# Changing a minibinder against RraB

The target is the ribonuclease E inhibitor RraB from Gammaproteobacteria.

Target sequence: MSGLNQETGPMNQDFPNDETGELLRLMREQGDDLSAARDIDFFLIFDLQDQAKAFAAQASLGPEFRVEVSRYEKTDKWQACLTVHMAPVYAELVMLEKQVGRLGRGFGGESDGWGCAAAE

Starting binder, 64 residues: PWKLPLLFMRKKEGLIVILEESEDGKKWRIRIIINGREIIIEGDSPVPYKSVSELQNFVDSLDL

Here is the predicted structure of the unmutated complex.
Amino acid sequence: MSGLNQETGPMNQDFPNDETGELLRLMREQGDDLSAARDIDFFLIFDLQDQAKAFAAQASLGPEFRVEVSRYEKTDKWQACLTVHMAPVYAELVMLEKQVGRLGRGFGGESDGWGCAAAE
Amino acid sequence: PWKLPLLFMRKKEGLIVILEESEDGKKWRIRIIINGREIIIEGDSPVPYKSVSELQNFVDSLDL
């Protein structure tokens, strides 16, 4: 697998061995431009609709955030989807996940990962 | 080879999900990576999911 082990550069940056790092590694391997901004969805799960709605109202005060609440179909829980337009930079993804998670815990929820479409 | 239109992860389950589309748009596959396993689900159609939420809903319907 020659050419896959480049040691430097943003497109070939080593990622930690957590879920975020593995996902970024997979995106890079498939040719995604990790420097390109795109909508990134951060997910939070709440037991009660009113908790999710209260979180969404507070988070939406940030002008860079778009927040939607929906029923989480697998369980009797509620999902908040907080969307940010950003490049998927590992440190920023982790920082935002932590910041959003801290806000969510104030309303009784917890963070549950992130997702996005490919750039373009 | 494959385009990568949608993806997501969930830390609580250790779950990574990747939707891939063939270059001609006539085939798709979903790679589900969980607990050291990879599960592949394939279709012979244009990609049926347009958002991360739709992909989540499909994966949540599966008995993993």

All structures and binding outcomes here come from computation, and none has been measured.

## The first strand and the helix

Round 1 makes R10A in the starting design, which is the first parent. R10, on the binder's first strand, forms a salt bridge with target D112 and a hydrogen bond to target Y72. The variant comes out behind in the prediction and is dropped. A10 only grazes D112, and binder L4 and I16 lose contact with target M27 and E19. Alanine is probably too small to replace what the longer side chain offers.

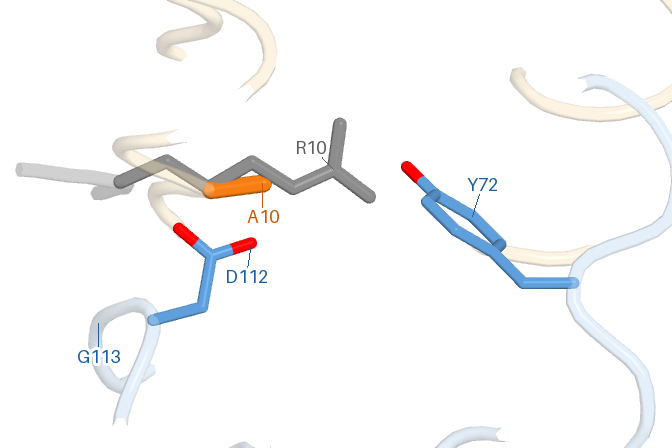
R10A with target Y72, D112 and G113, showing the old side chain in gray, the new one in orange and target residues in blue. These views use one predicted model apiece and draw its polar contacts as dashes; the discussion ignores those that don't recur across predictions.

Round 2 brings V52N to the binder's helix, where valine rests against target F43, G115 and C116. The change is predicted to destabilize the complex, so V52 stays. N52 still meets F43 and hydrogen-bonds to target D41, but gives up G115 and C116, while binder L6 and L7 lose target A117 and W114. The new polar bond apparently cannot pay for the lost nonpolar fit.

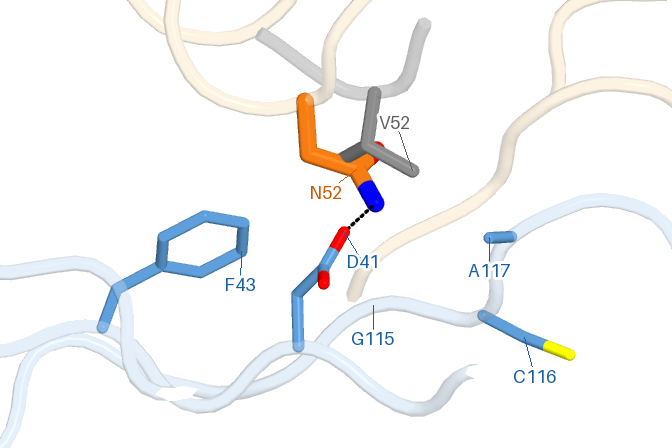
V52N with target D41, F43, G115, C116 and A117.

## Around target L26 and Q30

Round 3 tries W2F near the binder's N terminus, where tryptophan just brushes target Q30. The prediction is neutral, and the parent stands. F2 brushes Q30 in the same way, suggesting that ring size matters little so far out on the rim.

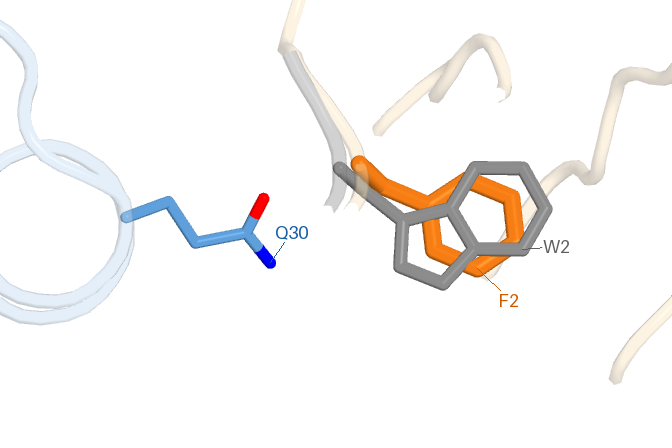
W2F with target Q30.

In round 4, R31E reverses a charge on the binder's third strand, where arginine makes marginal contact with target L26 and Q30. The variant scores level with the parent and is not kept. E31 has no lasting contact with the target, so the arginine's light touch seems to contribute little.

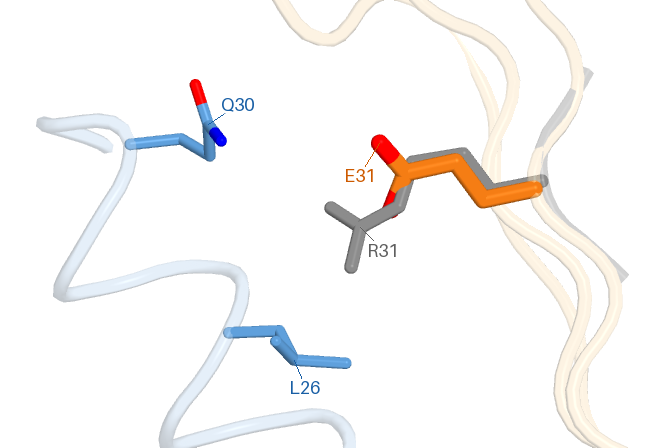
R31E with target L26 and Q30.

## The first and third strands

Round 5 combines L7N and K11Q. Binder L7 lies against target L23, M27, W114 and C116, and its backbone hydrogen-bonds to that of C116. K11, in the binder loop that follows, skims target E19 and E97. Together the changes are predicted to be neutral, and neither is retained. N7 keeps the backbone bond but loses the packing, while Q11 remains peripheral and binder I16 gains target L23. The surviving backbone bond may explain the tolerance, although one change could be masking the other.

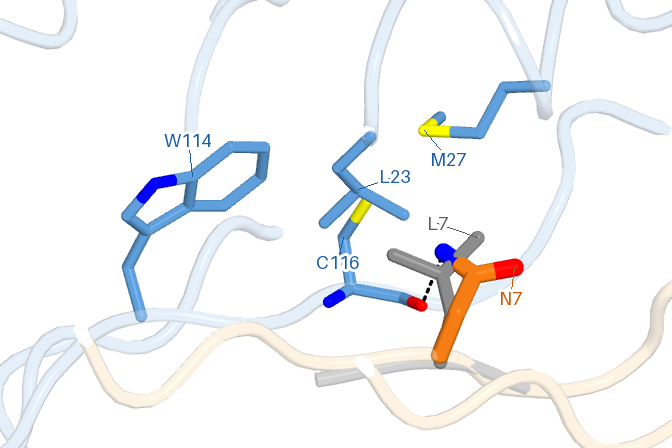
L7N with target L23, M27, W114 and C116.

Round 6 replaces binder R10, the partner of target Y72 and D112, through R10H. The variant comes out even in the prediction, leaving the parent in place. The binder shifts, however: H10 now contacts target E19, L23 and W114, bonding to the W114 backbone, and binder L6 takes over from P5 in pairing with target A118. The strand appears to have slid by a residue. Histidine may thus compensate in a way that alanine does not, though the altered pose says little about its fit at the original site.

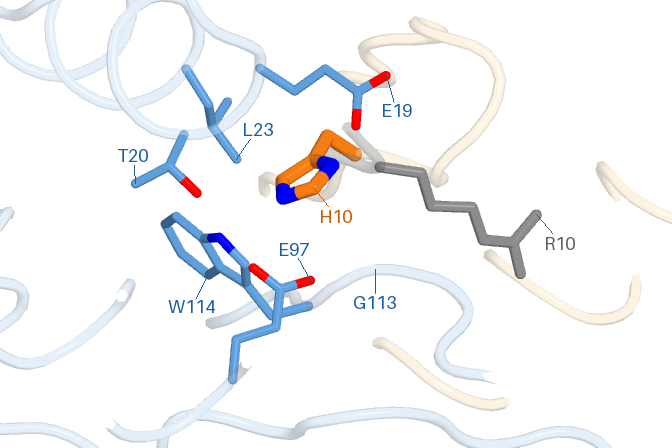
R10H, with the old binder overlaid on the new pose, and target E19, T20, L23, E97, G113 and W114.

Round 7 tests R31M, again removing the binder arginine that grazes target L26 and Q30. It scores about the same as the parent, which is kept. Like glutamate, methionine finds no steady partner on the target. Positive, negative and nonpolar residues all fare alike, so this position probably lies outside the working interface.

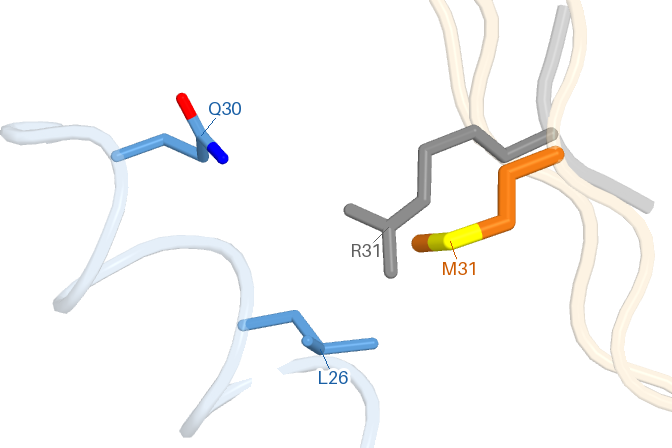
R31M with target L26 and Q30.

Round 8 makes I33L on the same binder strand, where isoleucine only just reaches target L26. The change is predicted to be neutral and is set aside. L33 touches L26 just as lightly, and moving the branch point of so peripheral a side chain seems to matter little.

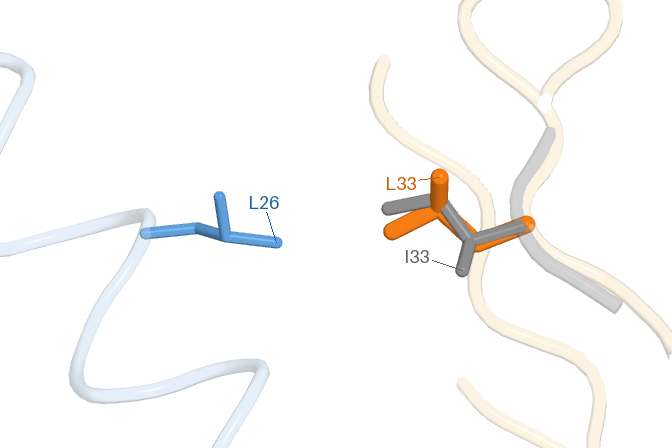
I33L with target L26.

Round 9 puts a charge on the binder's first strand with L4K, replacing a leucine that sits against target M27 and Q30. The prediction neither rises nor falls appreciably, and L4 remains. K4 holds Q30 but not M27. Elsewhere, binder F8 gains target F43, and binder K11 and K12 form backbone hydrogen bonds with target D112, while L7 loses target W114 and R10 loses its salt bridge. These gains and losses may roughly cancel.

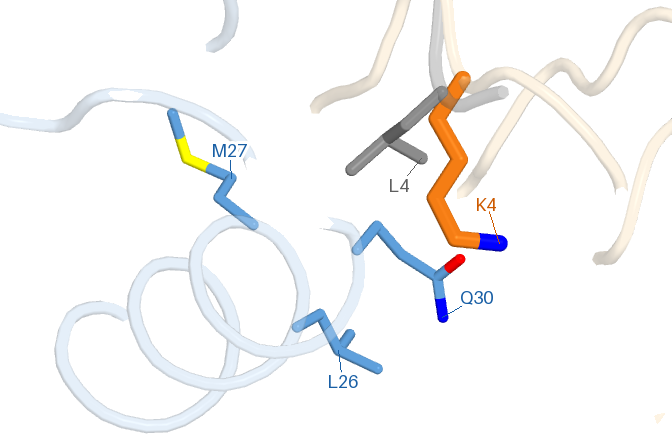
L4K with target L26, M27 and Q30.

Round 10 pairs M9P with G14N. Binder M9 nestles among target E19, L23, G113 and W114 and shares backbone hydrogen bonding with W114, while G14, on the second strand, hardly reaches E19. The variant scores far below the parent and is discarded. P9 still touches L23 and W114, but the backbone bond is gone, and binder L7 and R10 also lose packing. N14 gains a backbone hydrogen bond with E19. Proline has no amide hydrogen to donate and fits poorly within a paired strand, making it the likelier cause, though neither change is tested alone.

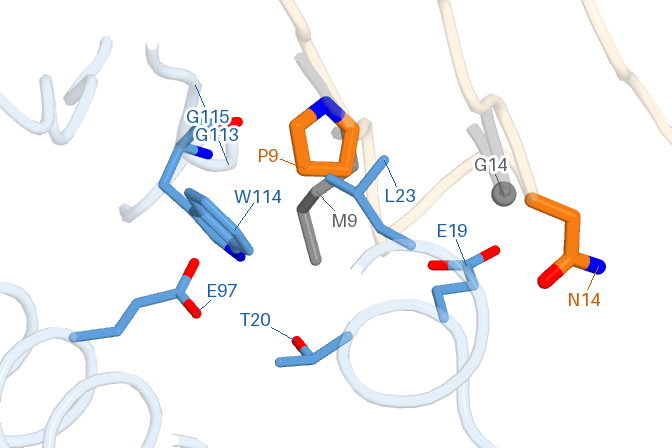
M9P and G14N with target E19, T20, L23, E97, G113, W114 and G115.

Round 11 introduces I34K on the binder's third strand, at a residue with no steady target contact. The change is predicted to be beneficial, and this variant becomes the parent. K34 does not engage the target either. Binder F8 gains target F43, and K11 and K12 gain backbone bonds with target D112, while L4 loses packing on target M27, L7 loses it on C116, and the R10 salt bridge disappears. Much the same rearrangement accompanies the neutral L4K, so the contacts do not explain the gain.

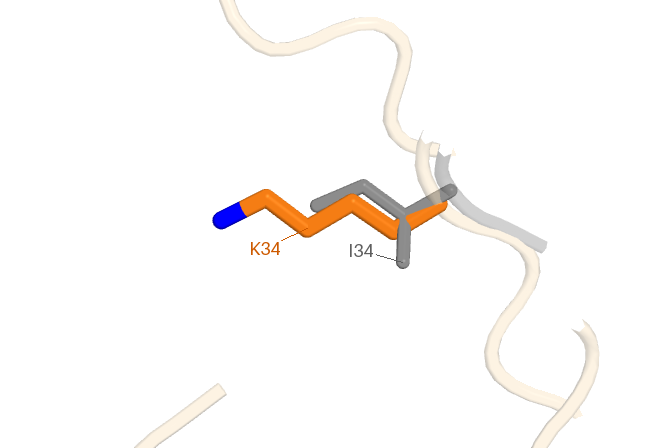
I34K, with the old binder overlaid on the new pose and no target residue near enough to draw.

Round 12 applies K3N to the new parent, whose K3 lightly touches target Q30. It comes out behind in the prediction, so lysine stays. N3 has no stable target contact, and binder L7 loses target W114. Removing a positive charge near an acidic target could play a part, but these small contact changes give no clear reason.

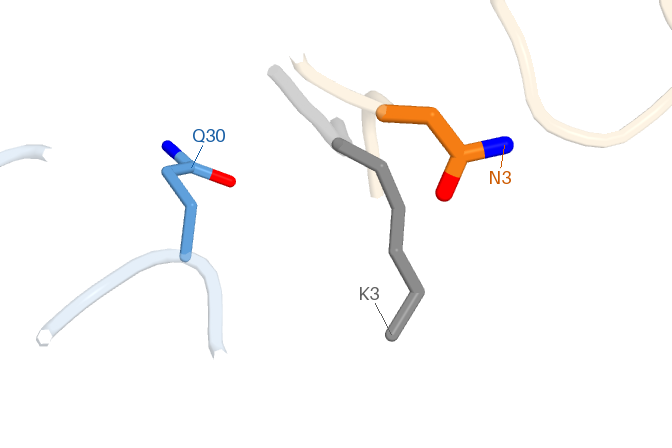
K3N with target Q30.

## The helix, the loop and the neighboring strands

Round 13 joins L6F with Q56I. Binder L6 rests on target A117, and Q56, in the binder's helix, lies against target F43 and hydrogen-bonds to target Q79. The pair is predicted to destabilize the complex severely and is rejected. F6 and I56 keep A117 and F43, but isoleucine cannot make the bond to Q79. Binder L7 loses target W114, and R10 leaves target Y72 while regaining its salt bridge. The missing hydrogen bond, the bulkier ring or both could be responsible.

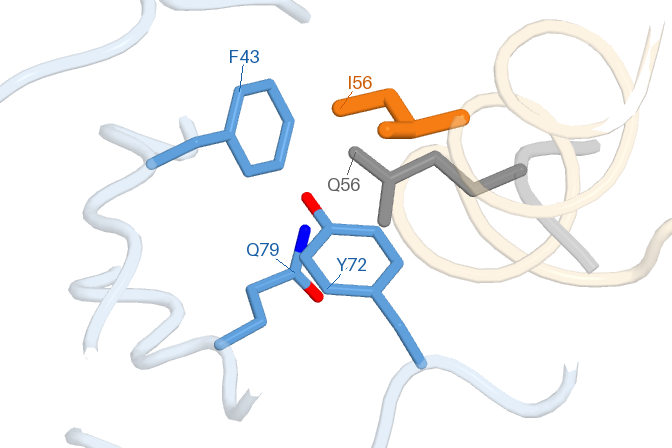
Q56I with target F43, Y72 and Q79.

Round 14 shortens a binder loop residue with K12S. The lysine contacts target E110 and D112, with a salt bridge to the former and a backbone hydrogen bond to the latter. The variant scores above the parent and replaces it. S12 gives up E110 but keeps the backbone bond and adds a side-chain hydrogen bond to D112, while binder K11 settles against target D112 and G113. A short hydroxyl side chain may seat the loop more closely than a flexible lysine does.

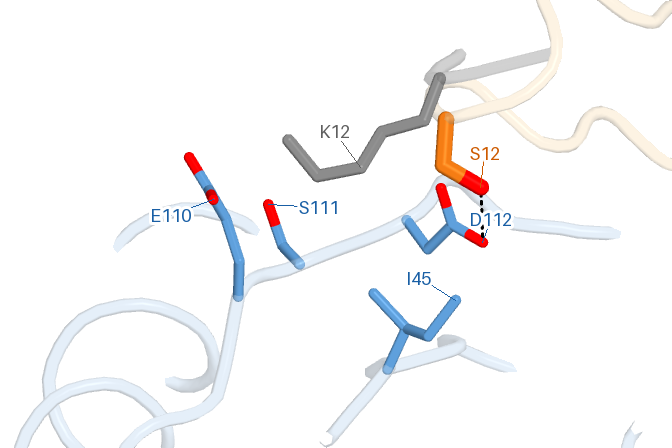
K12S with target I45, E110, S111 and D112.

Round 15 makes K3R and M9F. Binder K3 grazes target Q30, and in this parent M9 contacts target E19, G113 and W114, pairing with the W114 backbone. The combination is predicted to be neutral and is not carried forward. R3 remains marginal, while F9 preserves the methionine's contacts and adds target L23. Binder V52 gains target G115, but L4 loses a backbone bond with Q30, and K11 loses G113 and a salt bridge to target E97. Position 9 seems to accept an aromatic ring when its backbone pairing survives.

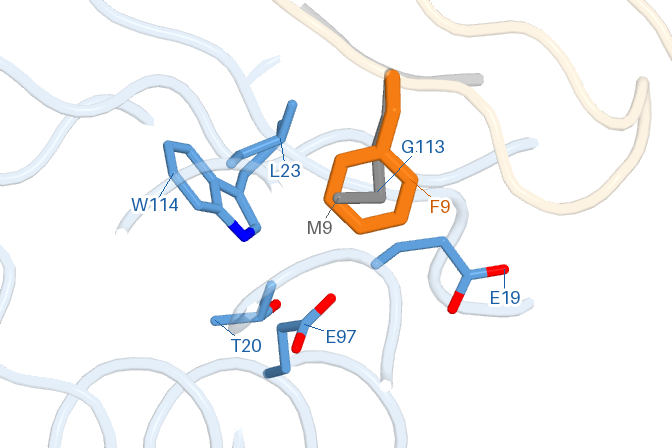
M9F with target E19, T20, L23, E97, G113 and W114.

Round 16 tests L7E, where the binder's leucine contacts target L23, M27 and W114 and pairs with the C116 backbone. The change is predicted to be deleterious, and L7 is retained. E7 keeps the backbone bond and touches L23, M27 and C116, but it sits close to the negatively charged target D32. Binder L4 also loses its hold on target L26 and its backbone bond with Q30. Since uncharged asparagine is tolerated alongside K11Q, the likely problem is an acid placed among nonpolar residues and near another acid.

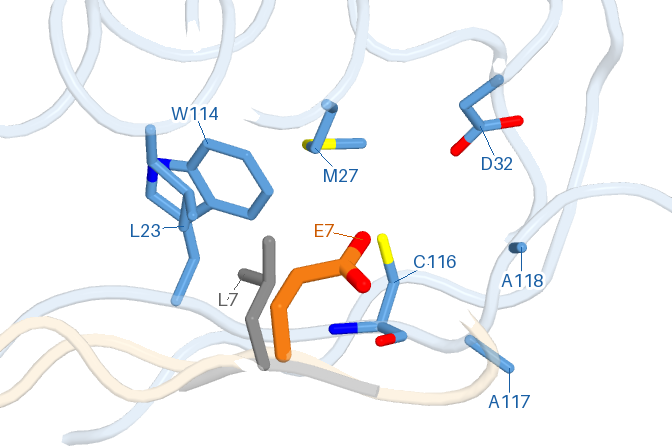
L7E with target L23, M27, D32, W114, C116, A117 and A118.

Round 17 combines P5V and N57K. Binder P5 is hydrogen-bonded backbone to backbone with target A118, while N57, in the helix, has no regular target partner. The variant comes out ahead in the prediction and becomes the parent. V5 keeps the A118 bond, and K57 stays clear of the target. Binder L4 trades target L26 for M27 and A118, and I16 gains target L23. Valine suits a strand better than proline, and lysine may complement the target's overall negative charge, but their effects cannot be separated.

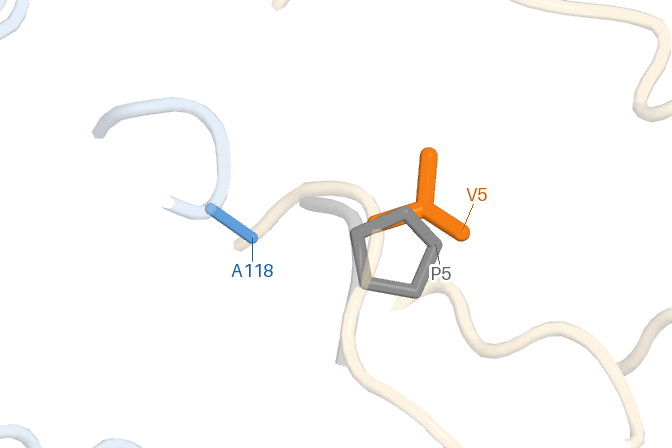
P5V with target A118.

Round 18 makes I16L on the binder's second strand, where isoleucine lies against target L23. It scores on a par with the parent, so I16 stays. L16 keeps that contact, while binder R10 and K11 pick up target F43 and E19, and M9 loses packing on target W114. Either nonpolar shape appears adequate for covering L23.

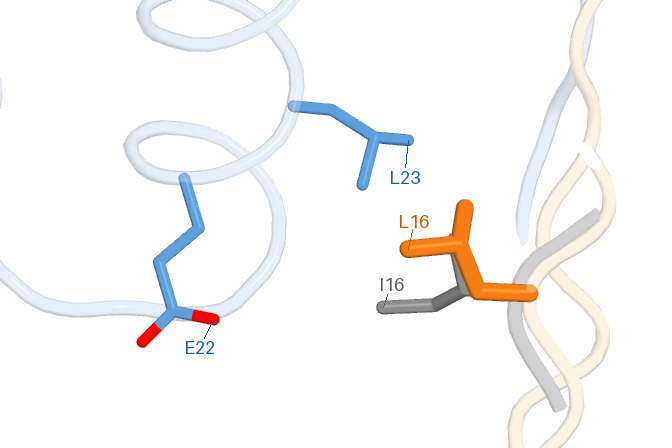
I16L with target E22 and L23.

## What RraB asks of a binder

The best design overall is the round 17 variant, carrying P5V, K12S, I34K and N57K. It comes out far ahead of the start in the prediction, and its interface is modelled with confidence.

Final binder: PWKLVLLFMRKSEGLIVILEESEDGKKWRIRIIKNGREIIIEGDSPVPYKSVSELQKFVDSLDL

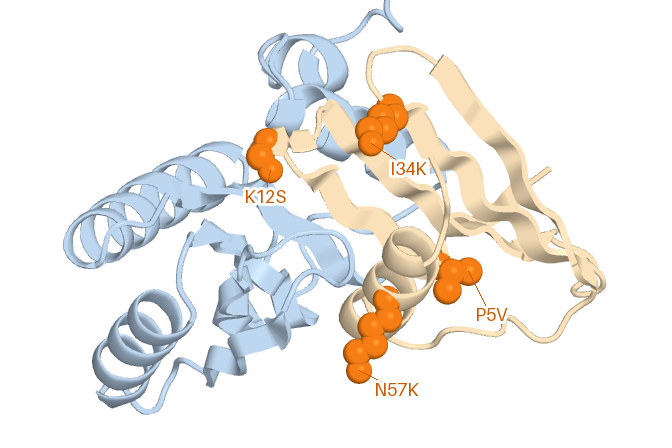
The whole final complex, with the target in pale blue, the binder in pale orange and side chains that differ from the start as orange spheres.

The predictions favor a binder strand running along the target's exposed strand edge, with the backbones of binder V5, L7 and M9 bonded to target A118, C116 and W114. Nonpolar side chains at binder positions 4, 7, 9, 16 and 18 cover the target helix around L23, L26 and M27, with some latitude in their identity. On the other side, binder F8, V52 and Q56 gather around target F43. A compact nonpolar residue is favored at 52, and glutamine at 56 offers both packing and a hydrogen bond to target Q79.

At the end of the strand, the predictions prefer serine to lysine at binder position 12, where it bonds to target D112. Position 10 fares better with arginine than alanine, though its salt bridge is dispensable. Lysine is favored at 3 and 34 for reasons the contacts leave open, while positions 2, 31 and 33 tolerate the replacements tried.

The predictions argue against an acid at binder position 7, near target D32, and against asparagine at 52. Proline at 9 and the loss of glutamine at 56 are also best avoided, although each is implicated only as part of a pair of changes.